Engineer: Which surface of the target does the binder cover?

Analyst: The target is an archaeal HTH arsR-type domain-containing protein, and the surface in question spans a helical face, the neighbouring strands and a loop. All structures and outcomes here are computed predictions, untested by experiment.

Engineer: The target sequence is: MAIIGSAKKELLEAIGREPSHGYELSERVGISKSSVYDHLGDLFESDLVKFKKRGRRKVYELTDKGEKLLEALE

The binder is a nanobody, and it starts as: QVQLVESGGGLVQAGGSLRLSCAASGRTLGVYLMGWFRQAPGKEREFVAAIKKRSGSTYYADSVKGRFTISRDNAKNTVYLQMNSLKPEDTAVYYCAAIDLSAGAEPGDDQFDYWGQGTQVTVSS

Here is the predicted structure of the unmutated complex.
Amino acid sequence: MAIIGSAKKELLEAIGREPSHGYELSERVGISKSSVYDHLGDLFESDLVKFKKRGRRKVYELTDKGEKLLEALE
Amino acid sequence: QVQLVESGGGLVQAGGSLRLSCAASGRTLGVYLMGWFRQAPGKEREFVAAIKKRSGSTYYADSVKGRFTISRDNAKNTVYLQMNSLKPEDTAVYYCAAIDLSAGAEPGDDQFDYWGQGTQVTVSS
Repeated sequence: MAIIGSAKKELLEAIGREPSHGYELSERVGISKSSVYDHLGDLFESDLVKFKKRGRRKVYELTDKGEKLLEALE
Repeated sequence: QVQLVESGGGLVQAGGSLRLSCAASGRTLGVYLMGWFRQAPGKEREFVAAIKKRSGSTYYADSVKGRFTISRDNAKNTVYLQMNSLKPEDTAVYYCAAIDLSAGAEPGDDQFDYWGQGTQVTVSS
């Protein structure tokens, strides 16, 4: 398992507290929208996050793997 | 906006091979998964194969495992489907599709944001 960066950890924590769409995550984590989507891309590639549709938005959630990783980090 | 353009379809004898290409253009930075679906006349569209952009992880329908190979060229924003040992039941219109994590979602039951126009593959016996 690679060392997870603080922004990715913060995104996992934010998503774990409340499933969110990308621009909400940008505000909650305090990084640009483009950085959020870049990190979500890596998290999606690692099967740590998934999404569901809610209206016209993608709402990101943790996968079981994402939940377990976050638990292992605290 | 992302546009997907398929190419490489055609007529081939059973046992033959074809290679499909799908070129993505436009704002492709948020595209993290590309794949192929197919639809035969009178049937529902079915998943064929997909590839993740960064990891290169691949996924295949059981009906094509061992015969089809999906690959990518990220510099060209293109995915390929190498189809070997073709059978008449592979006859279909093949559609390229993509998931863009930065795109909004449209109402519906599929998760893919963009679709190509399709390319016909016909396998004669």

Numbering is sequential along each chain, with no antibody scheme. What do the binder mutations Leu101Val and Asp109His, both in CDR3, do?

Analyst: The predicted effect is neutral, so the start remains the parent sequence, the best design so far on which each step builds. Neither design is placed reliably on the target, leaving no contacts to compare.

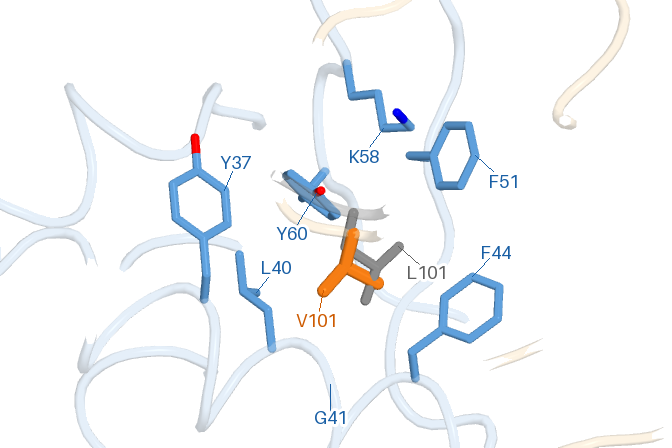
Leu101Val is shown near target Tyr37, Phe44 and Tyr60, with the old side chain gray, the new one orange and target residues blue. Each close-up shows one of several predicted models, with close polar atoms joined by dashes; the text follows the consensus of the predictions, so the two can differ.

Engineer: What about Asp109Asn alone?

Analyst: It makes no real difference, and the parent sequence stays. With or without this negative charge, the nanobody's position is uncertain.

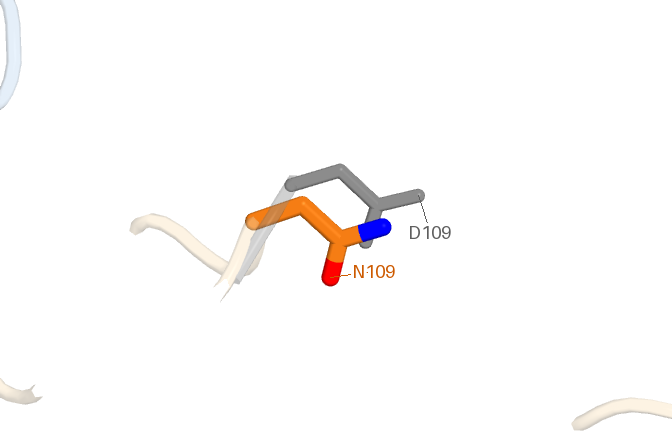
Asp109Asn is shown with no target residue near enough to draw.

Engineer: And Lys52Arg in CDR2 with Gly104Ile in CDR3?

Analyst: That gives a poorer predicted binder and is dropped. Both side chains grow, but without a dependable pose, contacts cannot explain the decline.

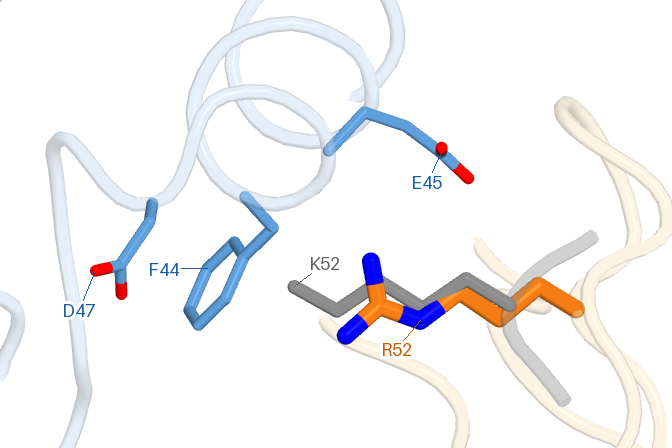
Lys52Arg is shown beside target Phe44, Glu45 and Asp47.

Engineer: How does Lys53Arg in CDR2 fare with Leu101Val and Glu106Leu in CDR3?

Analyst: The prediction is essentially unchanged, and none is kept. The nanobody still has no settled place on the target.

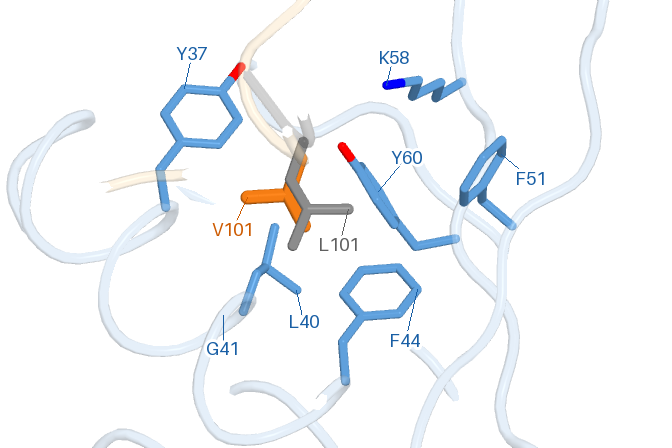
Leu101Val is shown among target Tyr37, Leu40, Phe44 and Tyr60.

Engineer: What comes of Arg54Ile in CDR2 with Ser102Glu and Asp109Glu in CDR3?

Analyst: The predicted effect is positive, and all three enter the parent sequence. A credible pose now appears. Binder Ile54 rests against target Asp38, while binder Glu102 lies against target Tyr37 and shares a backbone-to-backbone hydrogen bond with target Lys58. Binder Glu109 makes no lasting contact. The nanobody thus reaches both helix and strand, though no single mutation can take the credit.

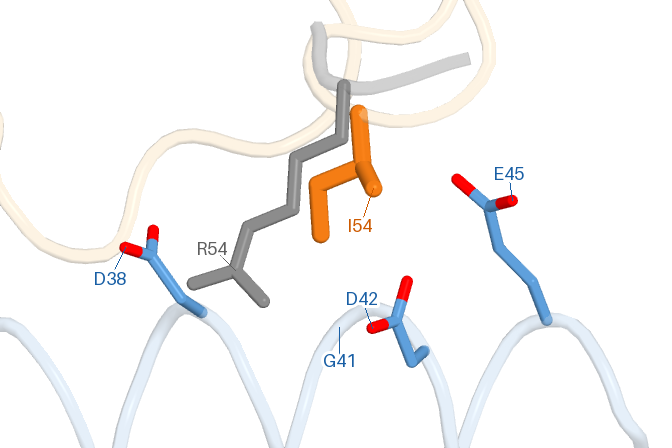
Arg54Ile is shown in an overlay near target Asp38, Gly41, Asp42 and Glu45.

Engineer: What does Ala105Tyr do in CDR3?

Analyst: It makes a poorer predicted binder, so alanine stays. Alanine only grazes target Arg56, and with tyrosine the pose becomes uncertain. There may be too little room for a ring beside that target loop.

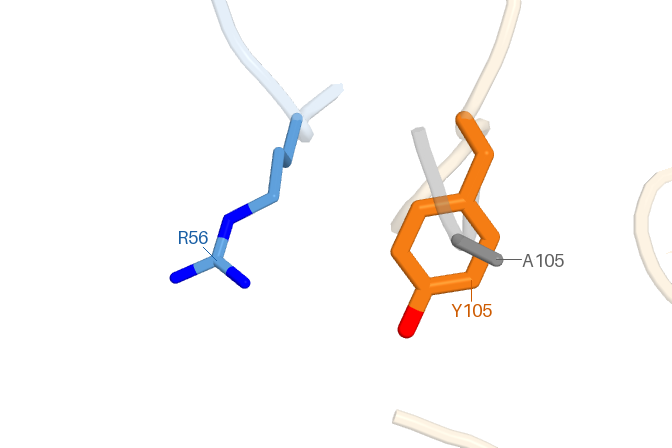
Ala105Tyr is shown beside target Arg56.

Engineer: And Leu29Gln, in CDR1?

Analyst: This step has a negative predicted effect and is discarded. Leucine sits against target Ser34 on the helix, whereas the glutamine variant has no reliable placement. A polar amide may be less able to support that packing or the shape of CDR1.

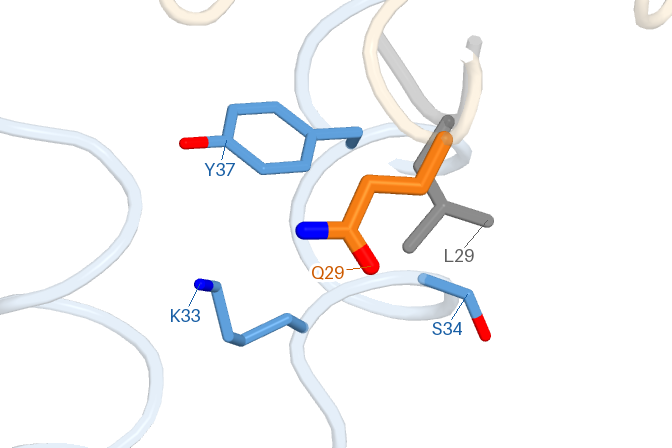
Leu29Gln is shown with target Lys33, Ser34 and Tyr37.

Engineer: What happens with Leu101Asp?

Analyst: The result is a far poorer predicted binder, and leucine stays. Binder Leu101 nestles among target Tyr37, Leu40 and Phe44, with a backbone hydrogen bond to target Tyr60. With aspartate there is no clear pose, plausibly because burying a charge in this hydrophobic patch strips away its water without offering a counter-charge.

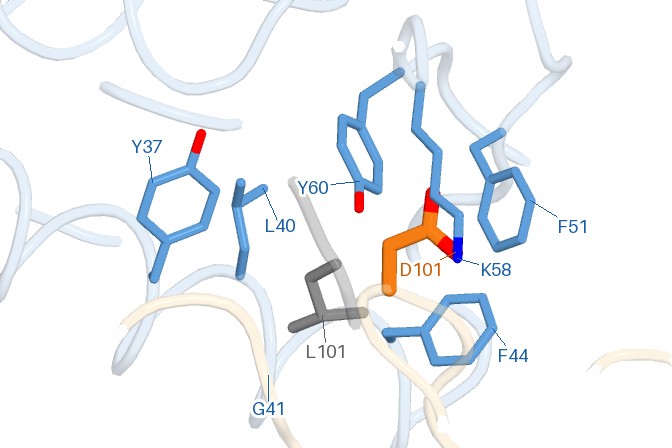
Leu101Asp is shown in an overlay among target Tyr37, Leu40, Phe44 and Tyr60.

Engineer: How about Gly30Ala in CDR1?

Analyst: Its predicted effect is neutral, so the parent sequence stands. Glycine brushes target Tyr37 and alanine holds no steady contact, so little seems to be lost or gained.

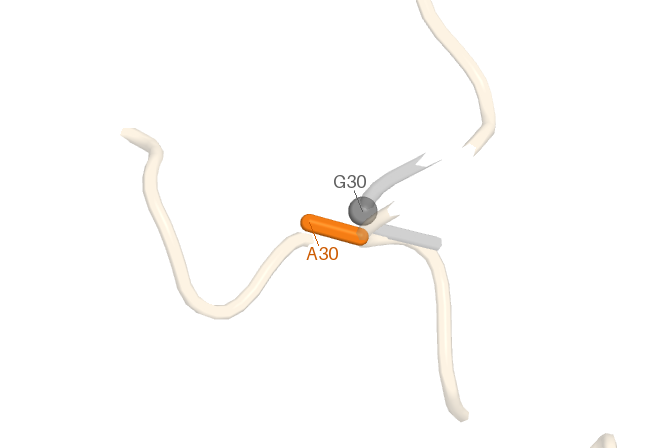
Gly30Ala is shown in an overlay, with no target residue close enough to draw.

Engineer: Suppose Ser55Ile in CDR2 comes with Ile99Glu and Leu101Phe in CDR3?

Analyst: The predicted effect is strongly negative, and all are dropped. In the parent sequence, Ser55 hydrogen-bonds to target Glu45, binder Leu101 fills the hydrophobic patch, and binder Ile99 has no stable contact. The variant cannot be placed with confidence. Losing the hydroxyl, adding a charge or crowding the patch could each contribute.

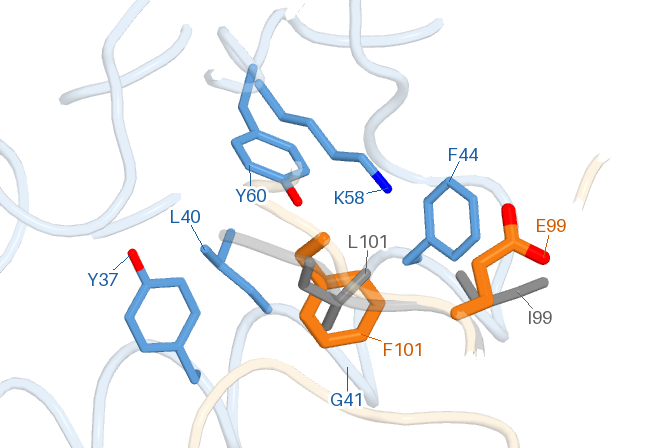
Leu101Phe and Ile99Glu are shown in an overlay with target Tyr37, Phe44, Lys58 and Tyr60.

Engineer: What about Asp113Arg in CDR3?

Analyst: It yields a much poorer predicted binder and is not kept. Aspartate forms a salt bridge with target Lys58, and with arginine the pose is no longer dependable. Reversing the charge probably turns attraction into repulsion.

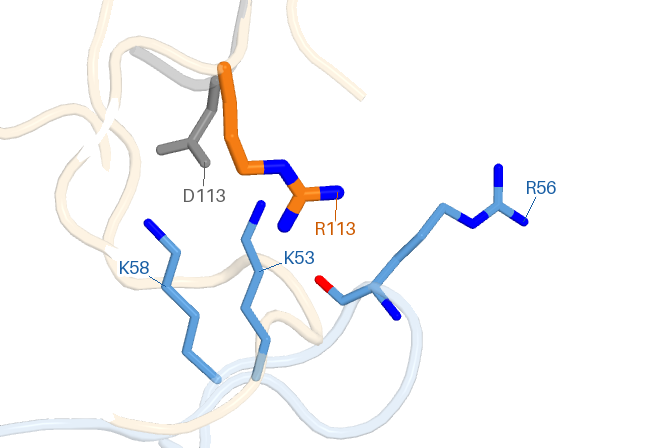
Asp113Arg is shown in an overlay near target Lys53, Arg56 and Lys58.

Engineer: And Ser55Met, Asp100Glu and Leu101Trp together?

Analyst: Their predicted effect is large and negative, leaving the parent sequence unchanged. They alter binder Ser55, which bonds to target Glu45, binder Asp100, which has a backbone hydrogen bond to target Lys58, and the leucine in the hydrophobic patch. No trustworthy pose remains. Tryptophan may be too bulky there, but this step does not isolate it.

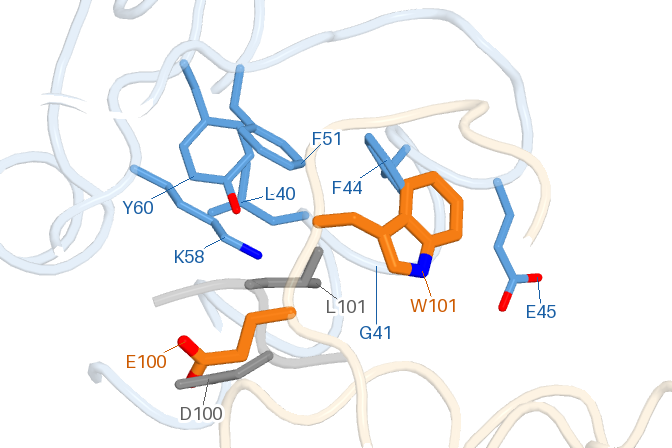
Leu101Trp and Asp100Glu are shown in an overlay with target Leu40, Phe44, Lys58 and Tyr60.

Engineer: What do Ile99Ala and Gly104Ser do?

Analyst: The pair makes a poorer predicted binder and is set aside. Binder Ile99 has no persistent contact, while binder Gly104 bonds backbone to backbone with target Arg56. The variant's placement is uncertain. Serine may restrict a turn that glycine allows, or the loop may miss isoleucine's support.

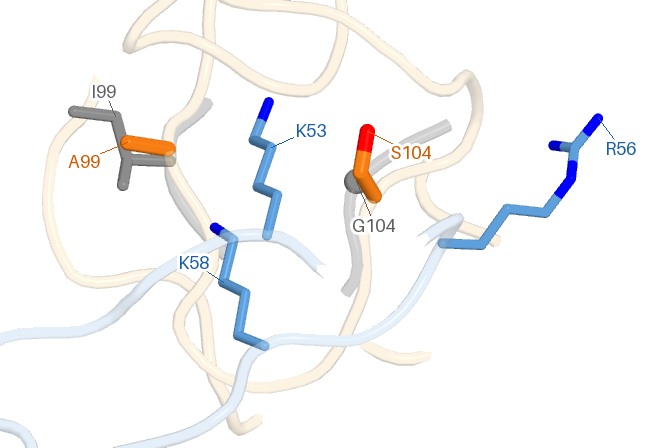
Gly104Ser and Ile99Ala are shown with target Lys53, Arg56 and Lys58.

Engineer: How does Tyr32Arg in CDR1 fare?

Analyst: It is a far better predicted binder and becomes the parent sequence. Tyrosine lies against target Phe44 and Glu45. Arginine keeps that packing, extends it to target Gly41, forms salt bridges with target Asp42 and Glu45, and hydrogen-bonds to the backbone of target Asp38. Its long stem and charged tip appear well matched to a helix with acids beside a hydrophobic ring. Elsewhere, binder Lys52 gains a salt bridge with target Asp47, and binder Ile99 meets target Phe44.

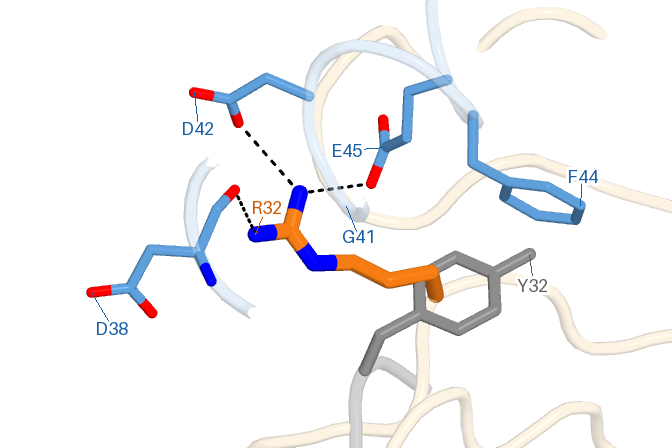
Tyr32Arg is shown with target Asp38, Gly41, Asp42, Phe44 and Glu45.

Engineer: What about Gly30Trp?

Analyst: The predicted effect is positive, and the mutation is carried forward. Glycine has no steady contact here, whereas tryptophan lies across target Ser34 and Tyr37 and hydrogen-bonds to target Asp38. Its ring probably reaches surface that alanine, tried on an earlier parent sequence, cannot.

Other contacts shift too. Binder Lys53 gains a backbone hydrogen bond to target Glu45, binder Glu102 bonds to target Tyr23, and binder Leu101 trades packing against target Phe51 for target Tyr60. Binder Arg32 loses its bond to the backbone of target Asp38, and binder Ile99 leaves target Phe44.

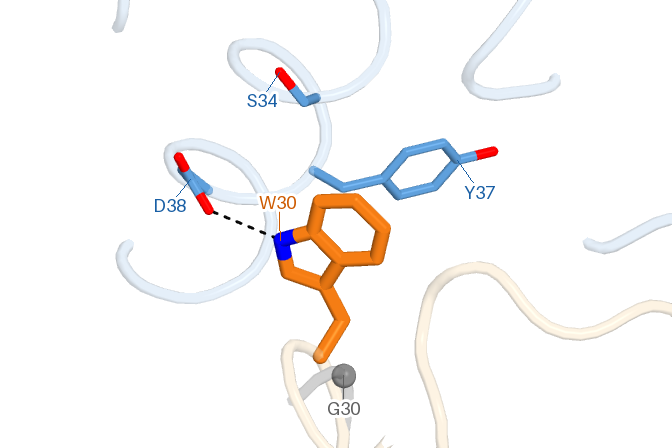
Gly30Trp is shown beside target Ser34, Tyr37 and Asp38.

Engineer: And Tyr59Ala in CDR2 with Phe112Tyr in CDR3?

Analyst: Together they give a better predicted binder, and both join the parent sequence. Binder Tyr59 only skims target Asp47, and neither its replacement nor either ring at binder position 112 holds a steady contact. Binder Arg32 regains its bond to the backbone of target Asp38. Binder Lys52 moves its hydrogen bond from the backbone of target Phe44 to that of target Glu45, and binder Leu33 and Lys52 stop packing against target Phe44. These exchanges do not clearly explain the gain.

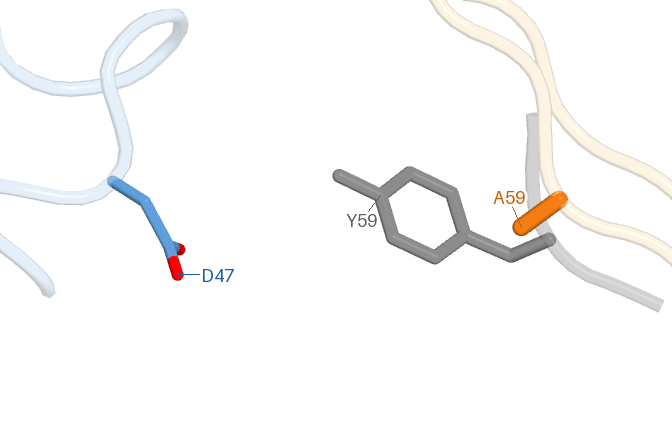
Tyr59Ala is shown near target Asp47.

Engineer: What does Gly104Arg do?

Analyst: The predicted effect is neutral, and glycine stays. Glycine lightly touches target Arg56 and Lys58, while arginine puts a positive charge near target Arg56. Repulsion might be expected, so the contacts do not account for this tolerance.

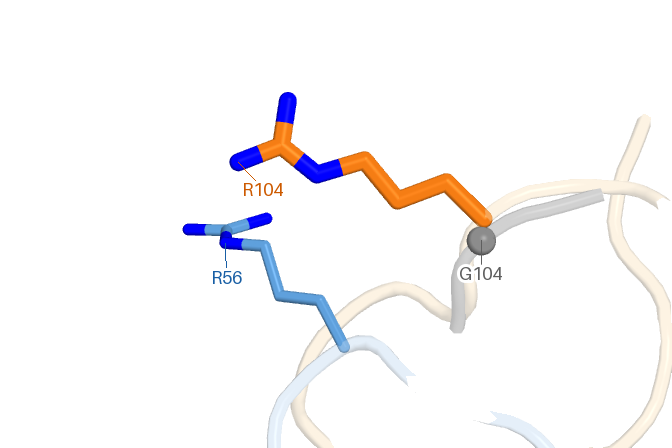
Gly104Arg is shown beside target Arg56.

Engineer: Which design is best overall?

Analyst: The one carrying Gly30Trp, Tyr32Arg, Arg54Ile, Tyr59Ala, Ser102Glu, Asp109Glu and Phe112Tyr. It is a far better predicted binder than the start, with a confidently modelled interface.

Its sequence is: QVQLVESGGGLVQAGGSLRLSCAASGRTLWVRLMGWFRQAPGKEREFVAAIKKISGSTAYADSVKGRFTISRDNAKNTVYLQMNSLKPEDTAVYYCAAIDLEAGAEPGEDQYDYWGQGTQVTVSS

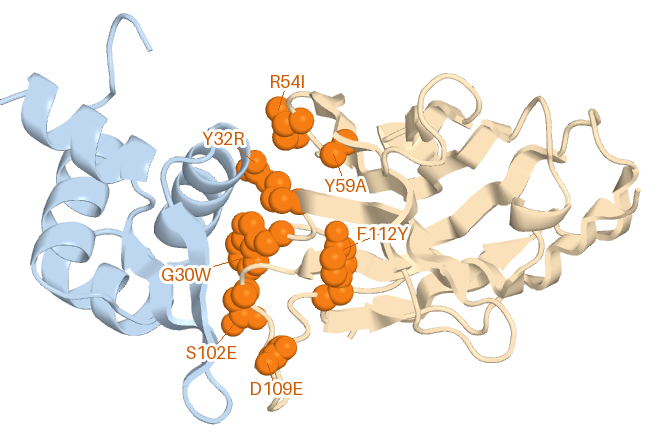
The whole complex is shown with the target pale blue, the binder pale orange and side chains that differ from the start as orange spheres.

Engineer: So what does this target want from a binder?

Analyst: Along the target's acidic helix, the predictions favor a long, positive side chain at binder position 32, where arginine pairs with target Asp42 and Glu45. At binder position 30 they favor a large aromatic that can donate a hydrogen bond, as tryptophan does to target Asp38. Binder Lys52, Ile54 and Ser55 gather around target Glu45, with serine supplying a small polar side chain.

For the hydrophobic patch around target Phe44, Phe51 and Tyr60, they favor aliphatic side chains, above all binder Leu101, with binder Ile99 alongside. Binder Glu102 adds a hydrogen bond to target Tyr23. By the target's basic strands and loop, they favor an acid at binder position 113 facing target Lys58, and a CDR3 shaped for backbone hydrogen bonds with target Lys53, Arg56 and Lys58.

On the binder, the predictions argue against aspartate at 101 and arginine at 113 most strongly, and also against tyrosine at 105 and glutamine at 29. Aromatics at 101 and hydrophobic replacements for Ser55 look unfavorable too, although they appear only in combination with other mutations.